Biochemist: A phenylalanine sits in a loop of our target, 5-oxoprolinase subunit PxpB from Bacillaceae, facing a 92-residue minibinder.

The target sequence is QELTMEEETDQRTVEIPVCYGGRFGPDLEEVADINGLTAQEVIDIHTSGEYLVYMIGFAPGFPYLGGMSEKIAAPRRSSPRTSIPAGSVGIAGMQTGVYPLATPGGWQLIGRTPLRVFDPHRKEPSLLSAGDIVEFRPIGADEFARWRDEHD

The starting binder is MSKKEEIYEYIKRRIYRQFQKLIKDYEELKKKGQKVPSEKEALRLFKDSADVQEYEFVDRFKDEMSEEEIREIAEKLYKKNRKLLKKELKKQ

Predicted starting complex, target first:
């Protein structure tokens, strides 16, 4: 009874569209090489996961997720980028997440979402909350562009 | 209040709120019956968030204070709040 109610009342799943590789994920090949995988295998593993939001960072809206496969783990870059685009999806150690705003950082960038995971002008500025389940859905560049056009 | 003191208080407040947010989110996971991060995972999450904040502080205040001084302030305040976090997690 208690278990059934908890399953019904406390968890939502949020699907995040992500364009992987290329200019959207410049480190995808590096993550693949480190792990002895193809780029497509990294994508398949990353998108097959269900990621629990452990915390939303106060710098702001940065989701810290649990549940990433160790098969795609990669160390931080030795030389961090001076500007990472908002929406960049990254890997650092056993962690994956989404950069909510343009910022410097050292995570390996594997893709980018057109969703605004933080928007100070929304009623609820953070898209995600602790306890949400995140699922990443791969999209192409044309879908990425259409999403941005619809929201600009 | 001097400009440097204003910057110090800003950084102090931002790092403390990050610590508080982590505790709030940890408690929310427990309340929902969700998996909580281990102490090791939570400390790593706090370190990751502090690294992001440090880059933000440098970018925000680089015209008013040296990057080295900003990083020193942020690191000192991070260490203080990491100790608080460790104490709070042991109560759980």
């Amino acid at each position: 009874q208690e278990l059934t109610m908890e399953e019904e009342t406390d968890q939502r799943t949020v699907e995040i569209p992500v364009c992987y590789g290329g200019r959207f994920g410049p480190d995808l090949e590096e993550v693949a090489d480190i792990n002895g995988l193809t780029a497509q295998e990294v994508i398949d593993i990353h998108t097959s996961g269900e990621y629990l939001v452990y915390m939303i960072g106060f710098a702001p809206g940065f989701p810290y997720l649990g549940g990433m496969s160790e098969k795609i783990a990669a160390p931080r870059r030795s030389s961090p980028r001076t500007s990472i685009p908002a929406g960049s999806v990254g890997i650092a150690g056993m962690q994956t997440g989404v950069y909510p705003l343009a910022t410097p950082g050292g995570w390996q960038l594997i893709g980018r979402t057109p969703l605004r995971v933080f928007d100070p002008h929304r009623k609820e500025p953070s898209l995600l909350s602790a306890g949400d389940i995140v699922e990443f859905r791969p999209i192409g560049a044309d879908e990425f562009a259409r999403w941005r056009d619809e929201h600009d | 209040m001097s400009k440097k003191e204003e910057i110090y208080e800003y950084i102090k407040r931002r790092i403390y709120r990050q610590f508080q947010k982590l505790i709030k989110d940890y408690e929310e996971l427990k309340k929902k019956g969700q998996k909580v991060p281990s102490e090791k995972e939570a400390l790593r999450l706090f370190k990751d968030s502090a690294d992001v904040q440090e880059y933000e502080f440098v970018d925000r205040f680089k015209d008013e204070m040296s990057e080295e001084e900003i990083r020193e302030i942020a690191e000192k305040l991070y260490k203080k709040n990491r100790k608080l976090l460790k104490k709070e997690l042991k109560k759980q």

Structural biologist: That residue is the target's Phe58. Our structures are all predicted, and every verdict on binding is computed from them, not measured. Each candidate mutates the best binder so far, the template, and is compared with it.

Biochemist: In the first helix, Lys21 and Asp25 hydrogen-bond to the target's Ile56 backbone, and Asp25 also lies against its Met55 and Ala130. Evaluate Lys21 to Ile with Asp25 to Glu: better, worse or equivalent?

Structural biologist: Far worse, by prediction, with no reliable pose. Isoleucine's side chain cannot hydrogen-bond and glutamate may overreach, but either could be responsible.

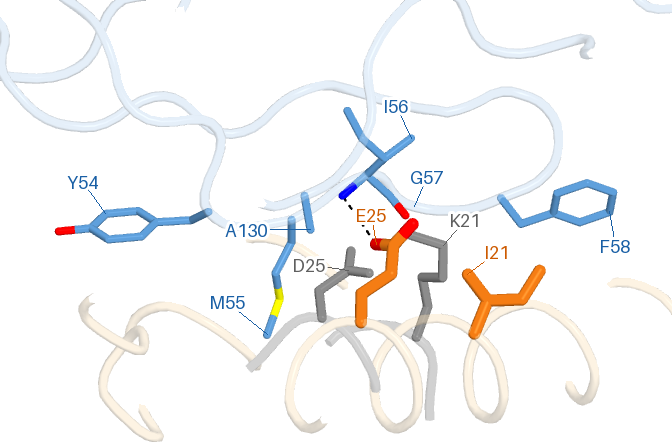
Lys21 to Ile and Asp25 to Glu near target Met55 and Ile56, with old side chains gray, new ones orange and target residues blue. Dashes in these pictures mark polar contacts in a single prediction; a bond that most other predictions lack is treated as absent in the text.

Biochemist: Rate Asp25 to Asn with Glu56 to Pro for affinity. Glu56, in the second helix, grazes target Ala59.

Structural biologist: Negative, the prediction says. Asn25 keeps its packing but loses the backbone bond, while Pro56 brushes target Thr103. Proline may also strain the helix.

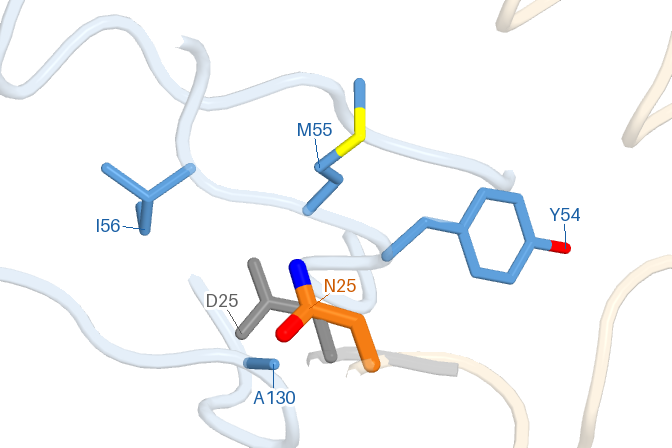
Asp25 to Asn beside target Met55, Ile56 and Ala130.

Biochemist: Also in the second helix, Glu41 skims target Tyr54, and Tyr55 rests on target Pro80, Pro104 and Gly105. Does Glu41 to Asp with Tyr55 to Phe lose affinity?

Structural biologist: Yes, a loss is predicted. Asp41 still skims Tyr54, but Phe55 holds only Pro80, and binder Gln18 stops packing on target Gly57 and Phe58. The hydroxyl may help seat the ring.

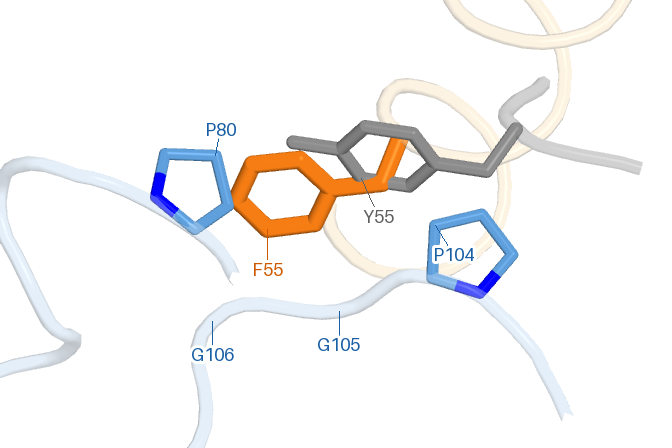
Tyr55 to Phe near target Pro80, Pro104 and Gly105.

Biochemist: Evaluate Tyr55 to Phe with Pro37 to Val, where the loop proline leans on target Tyr54.

Structural biologist: A worse binder in the model. Val37 keeps that contact, while Phe55 holds only target Pro104. Suspicion falls on the shared mutation, though it is not isolated.

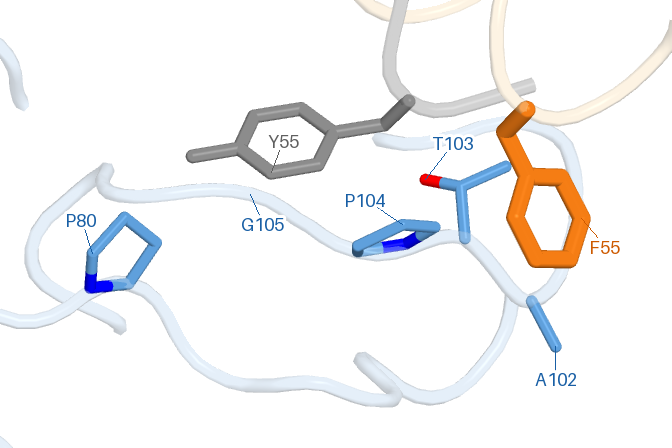
Tyr55 to Phe beside target Pro80 and the Ala102 to Gly105 stretch.

Biochemist: Rate Tyr55 to Ser with Glu56 to Asp, shortening both neighbours.

Structural biologist: Negative for predicted affinity. Ser55 retains only target Pro104, and Asp56 has no lasting contact. Spanning those prolines seems to take the whole tyrosine.

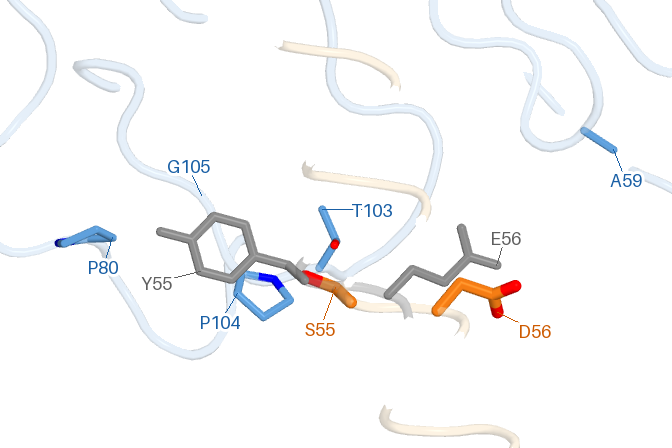
Tyr55 to Ser and Glu56 to Asp near target Ala59, Pro80 and Pro104.

Biochemist: In the binder's loop, Lys35 grazes target Leu52 and Tyr54, and Val36 grazes Tyr54. Does Lys35 to Tyr with Val36 to Ala lose affinity?

Structural biologist: Yes, heavily by prediction, and no pose is trustworthy. Such faint contacts don't explain it; perhaps the loop's shape changes.

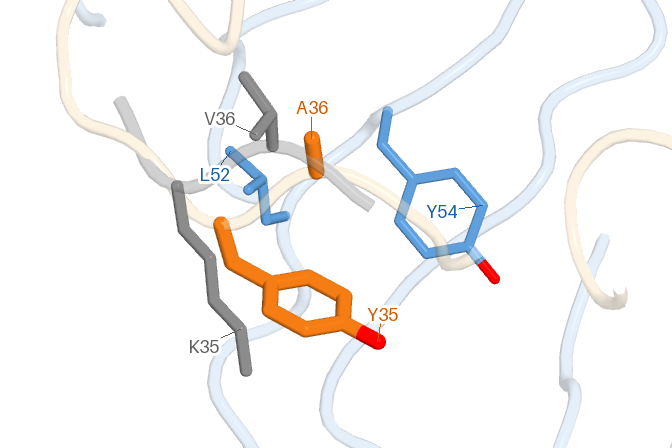
Lys35 to Tyr and Val36 to Ala near target Leu52 and Tyr54.

Biochemist: Leu29, in the first helix, contacts target Tyr54 and Ala130; Leu45, in the second, contacts target Tyr54 and Tyr64. Evaluate Leu29 to His with Leu45 to Glu.

Structural biologist: Computed to be far worse, without a dependable pose. Burying polar groups against these aromatic rings is probably costly.

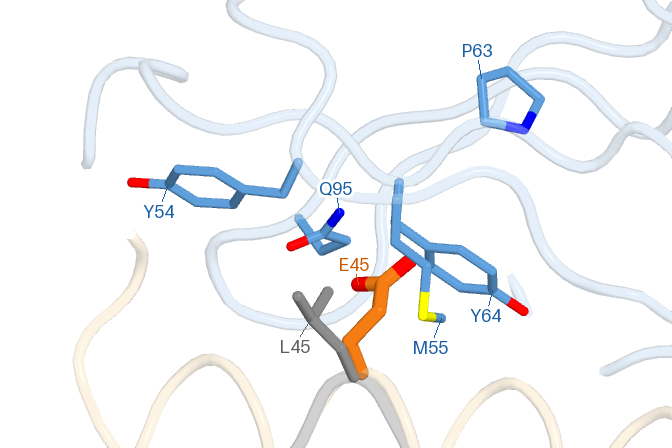
Leu45 to Glu, overlaid on the template's pose, near target Tyr54, Tyr64 and Gln95.

Biochemist: Gln34, in the loop, hydrogen-bonds to target Gln11. Val52, in the second helix, just reaches target Ala59, Phe62 and Tyr64. Rate Gln34 to Arg with Val52 to Gln.

Structural biologist: Strongly positive in the prediction, so this becomes the template. Arg34 lies along target Gln11 and Leu52 and bonds to the Gly131 backbone. Gln52 nestles against target Phe58, Tyr99 and Trp107, hydrogen-bonding to Tyr64 and Tyr99. Longer side chains with polar tips plausibly suit both sites, though the credit can't be divided.

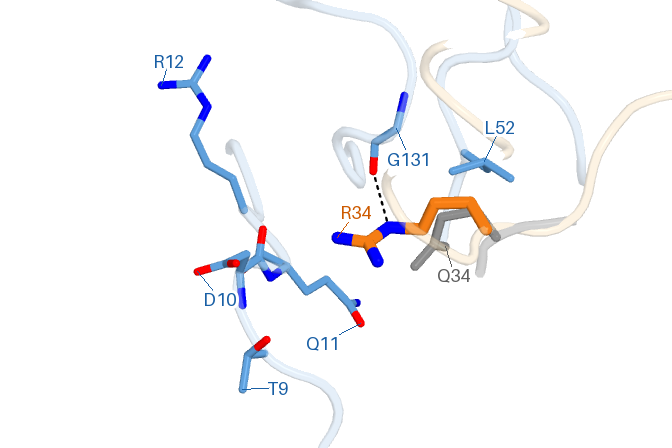
Gln34 to Arg near target Gln11, Leu52 and Gly131.

Biochemist: Leu22, in the first helix, touches target Met55, and Leu29 now covers target Leu52, Tyr54 and Ala130. Does Leu22 to Tyr with Leu29 to Arg lose affinity?

Structural biologist: Yes, a large predicted loss, and the binder shifts. Tyr22 meets target Tyr54 and Met55, while Arg29 trades its packing for a bond to the Tyr54 backbone. Binder Asp25 lets go of target Met55 and Ile56. The bulkier pair may not fit.

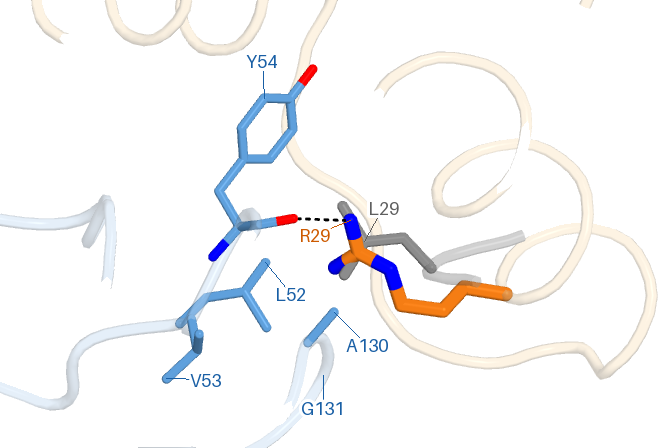
Leu29 to Arg near target Leu52, Tyr54 and Ala130.

Biochemist: Evaluate Arg14 to Gln with Arg44 to His. Arg14, in the first helix, brushes target Phe58; Arg44, in the second, has no regular partner.

Structural biologist: Equivalent, as modelled, so the template stays. Neither new residue holds a contact, suggesting both positions are peripheral.

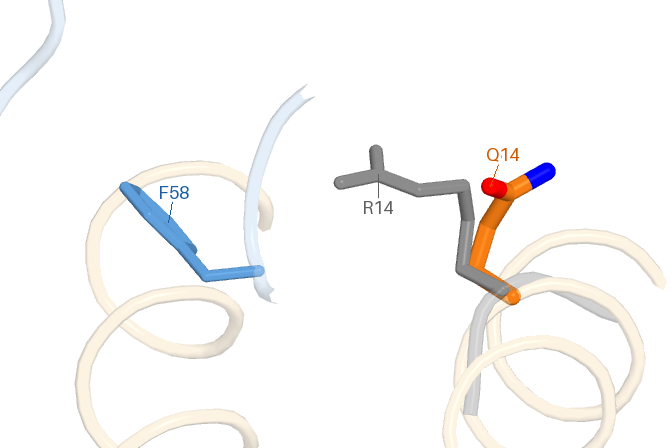
Arg14 to Gln near target Phe58.

Biochemist: Rate Arg34 to Lys, at the target's Gln11, Leu52 and Gly131, together with Gln52 to Glu in its aromatic pocket.

Structural biologist: Null, most likely, for predicted affinity; neither is kept. Lys34 still reaches Gln11 and Leu52. Glu52 keeps its bond to target Tyr99, and adds one to the Gly106 backbone and a salt bridge with Arg76, while binder Asp51 loses its own bridge to that arginine. Gains and losses may cancel.

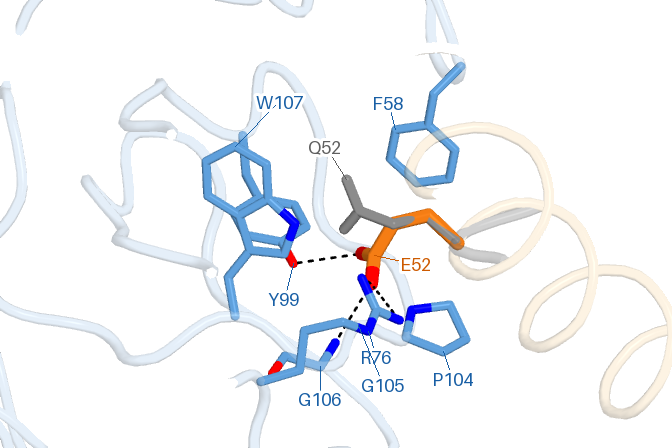
Gln52 to Glu among target Phe58, Arg76, Tyr99 and Trp107.

Biochemist: Does Arg34 to Lys with Leu45 to Ala lose affinity? Leu45 currently contacts target Tyr54, Tyr64 and Gln95.

Structural biologist: Yes, according to the prediction. Lys34 touches only target Gln11, Ala45 misses Gln95, and binder Gln52 loses its bond to Tyr64. Alanine may underfill the site, although lysine also lacks Glu52's possible compensation here.

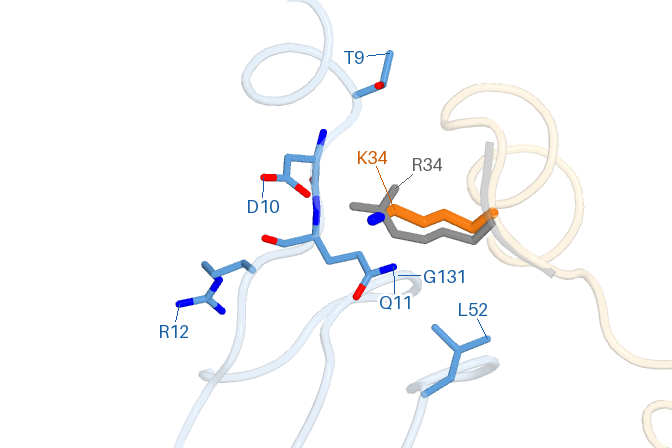
Arg34 to Lys near target Gln11, Leu52 and Gly131.

Biochemist: Evaluate Gln52 to Met with Glu56 to Phe. Gln52 bonds to the pocket's tyrosines, and Glu56 skims target Phe58 and Pro104.

Structural biologist: Predicted to be worse. Met52 sits against target Ala59, Phe62 and Tyr99, and Phe56 against Ala59 and Thr103. The tyrosine bonds vanish, as do binder Asp48's bonds to target Tyr64 and Trp107. Aromatic though it is, this pocket seems to want polar partners.

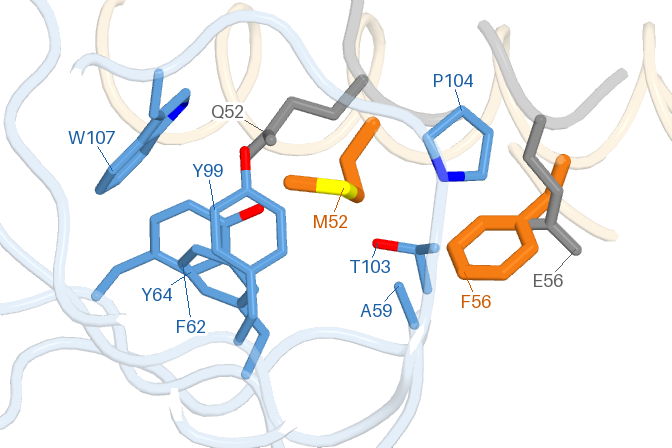
Gln52 to Met and Glu56 to Phe near target Ala59, Phe62, Tyr64 and Tyr99.

Biochemist: Gln53, in the second helix, leans on target Phe58, while Leu77, in the third, has no stable target contact. Rate Gln53 to Leu with Leu77 to Ile.

Structural biologist: Positive, the model says, and both enter the template. Leu53 stays on Phe58, Ile77 remains away from the target, and binder Glu41 settles against target Tyr54. Leucine plausibly suits the nonpolar ring better, but an indirect effect of Ile77 remains possible.

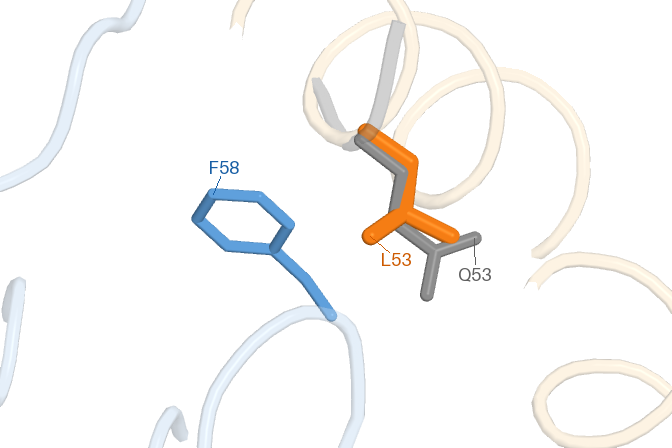
Gln53 to Leu beside target Phe58.

Biochemist: Does Arg14 to Glu with Asp59 to Trp lose affinity? Arg14 still brushes target Phe58, and Asp59, in the second helix, holds nothing on the target.

Structural biologist: No, predicted affinity is preserved, and the template stands. Neither replacement finds a lasting partner, presumably why a charge reversal and a large ring matter so little.

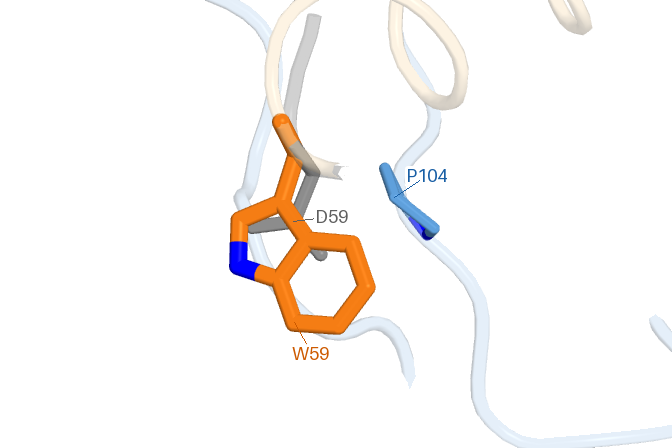
Asp59 to Trp with target Pro104.

Biochemist: Evaluate Arg44 to Asp with Leu45 to Ala. Arg44 now grazes target Met94, and Leu45 contacts target Tyr54, Met55, Tyr64 and Gln95.

Structural biologist: A worse binder, by prediction. Asp44 merely brushes Gln95, Ala45 keeps only the tyrosines, and binder Glu41 slips off Tyr54. Both Ala45 candidates fall behind, suggesting that leucine's bulk matters.

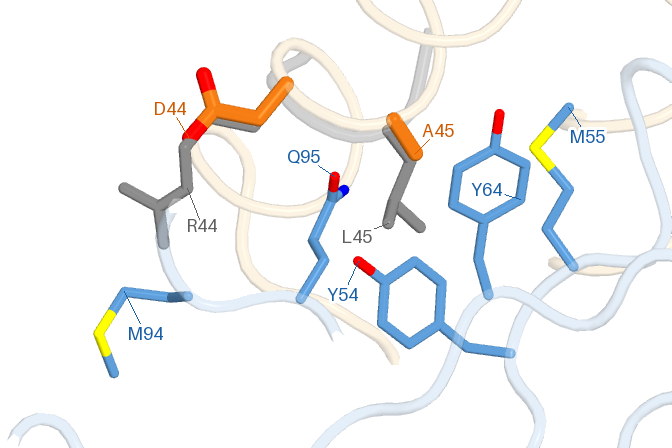
Arg44 to Asp and Leu45 to Ala near target Tyr54, Met55, Tyr64 and Gln95.

Biochemist: Rate Arg34 to Gln with Tyr55 to Gln. Arg34 engages target Gln11, Leu52, Gly131 and Ile133; Tyr55 covers target Pro80 and Gly105.

Structural biologist: Negative, as computed. Gln34 keeps just a hydrogen bond to Gln11, and Gln55 only Pro80. Reduced coverage at either site could account for it.

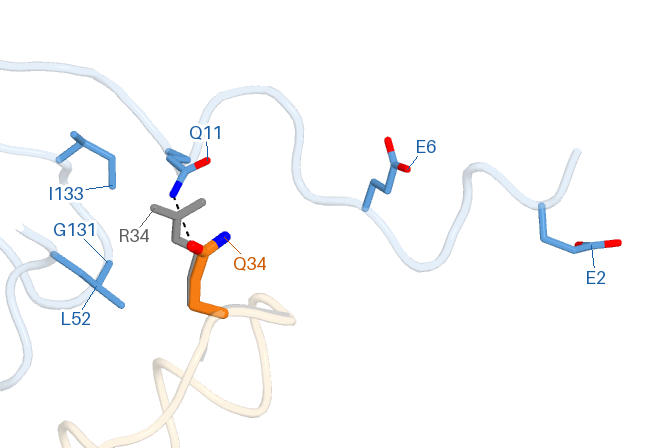
Arg34 to Gln near target Gln11, Leu52, Gly131 and Ile133.

Biochemist: Does Asp25 to Asn with Glu56 to Met lose affinity? Asp25 holds target Met55, Ala130 and the Ile56 backbone, while Glu56 grazes target Pro104.

Structural biologist: Yes, the predicted loss is large. Yet Asn25 keeps those contacts, backbone bond included, and Met56 reaches target Phe58. Binder Glu28 leaves target Ala130 and binder Asp51 loses its bridge to target Arg76, but the contacts hardly explain so big a drop. Removing two negative charges may contribute.

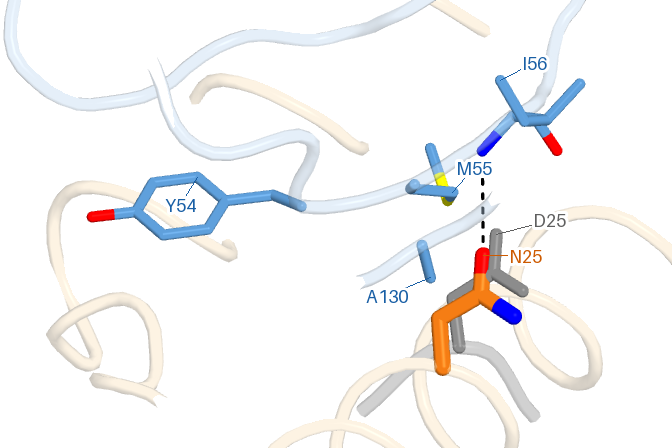
Asp25 to Asn near target Tyr54, Met55, Ile56 and Ala130.

Biochemist: Which design comes out best overall?

Structural biologist: The one carrying Gln34 to Arg, Val52 to Gln, Gln53 to Leu and Leu77 to Ile. It has a confidently modelled interface and is predicted to bind far better than the start.

Its sequence is MSKKEEIYEYIKRRIYRQFQKLIKDYEELKKKGRKVPSEKEALRLFKDSADQLEYEFVDRFKDEMSEEEIREIAEKIYKKNRKLLKKELKKQ

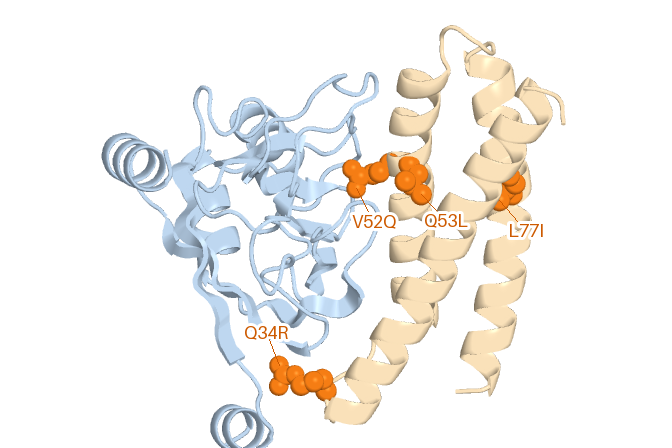
The final complex, with the target pale blue, the binder pale orange and the side chains that differ from the start as orange spheres.

Biochemist: So what does this target want from a binder?

Structural biologist: The predictions favor nonpolar packing bordered by hydrogen bonds, bearing in mind that every mutation comes paired. Binder leucines at 22, 29 and 45 cover the target's strand around Tyr54 and Met55, and another at 53 meets its Phe58. Position 52 suits glutamine, or perhaps glutamate, bonding within the aromatic pocket, with Asp48 and Asp51 nearby pairing with target Arg76. Position 34 suits a long, positive side chain reaching target Gln11 and Leu52, position 55 a tyrosine over target Pro80, and position 25 an aspartate beside the target's Ile56 backbone.

Binder positions 14 and 59 look tolerant. The predictions argue against making Leu29 or Leu45 polar, shrinking Leu45, removing the polar tip at 52, or replacing Asp25 or Tyr55. Despite their faint contacts, Lys35, Val36 and Glu56 also seem safest left alone.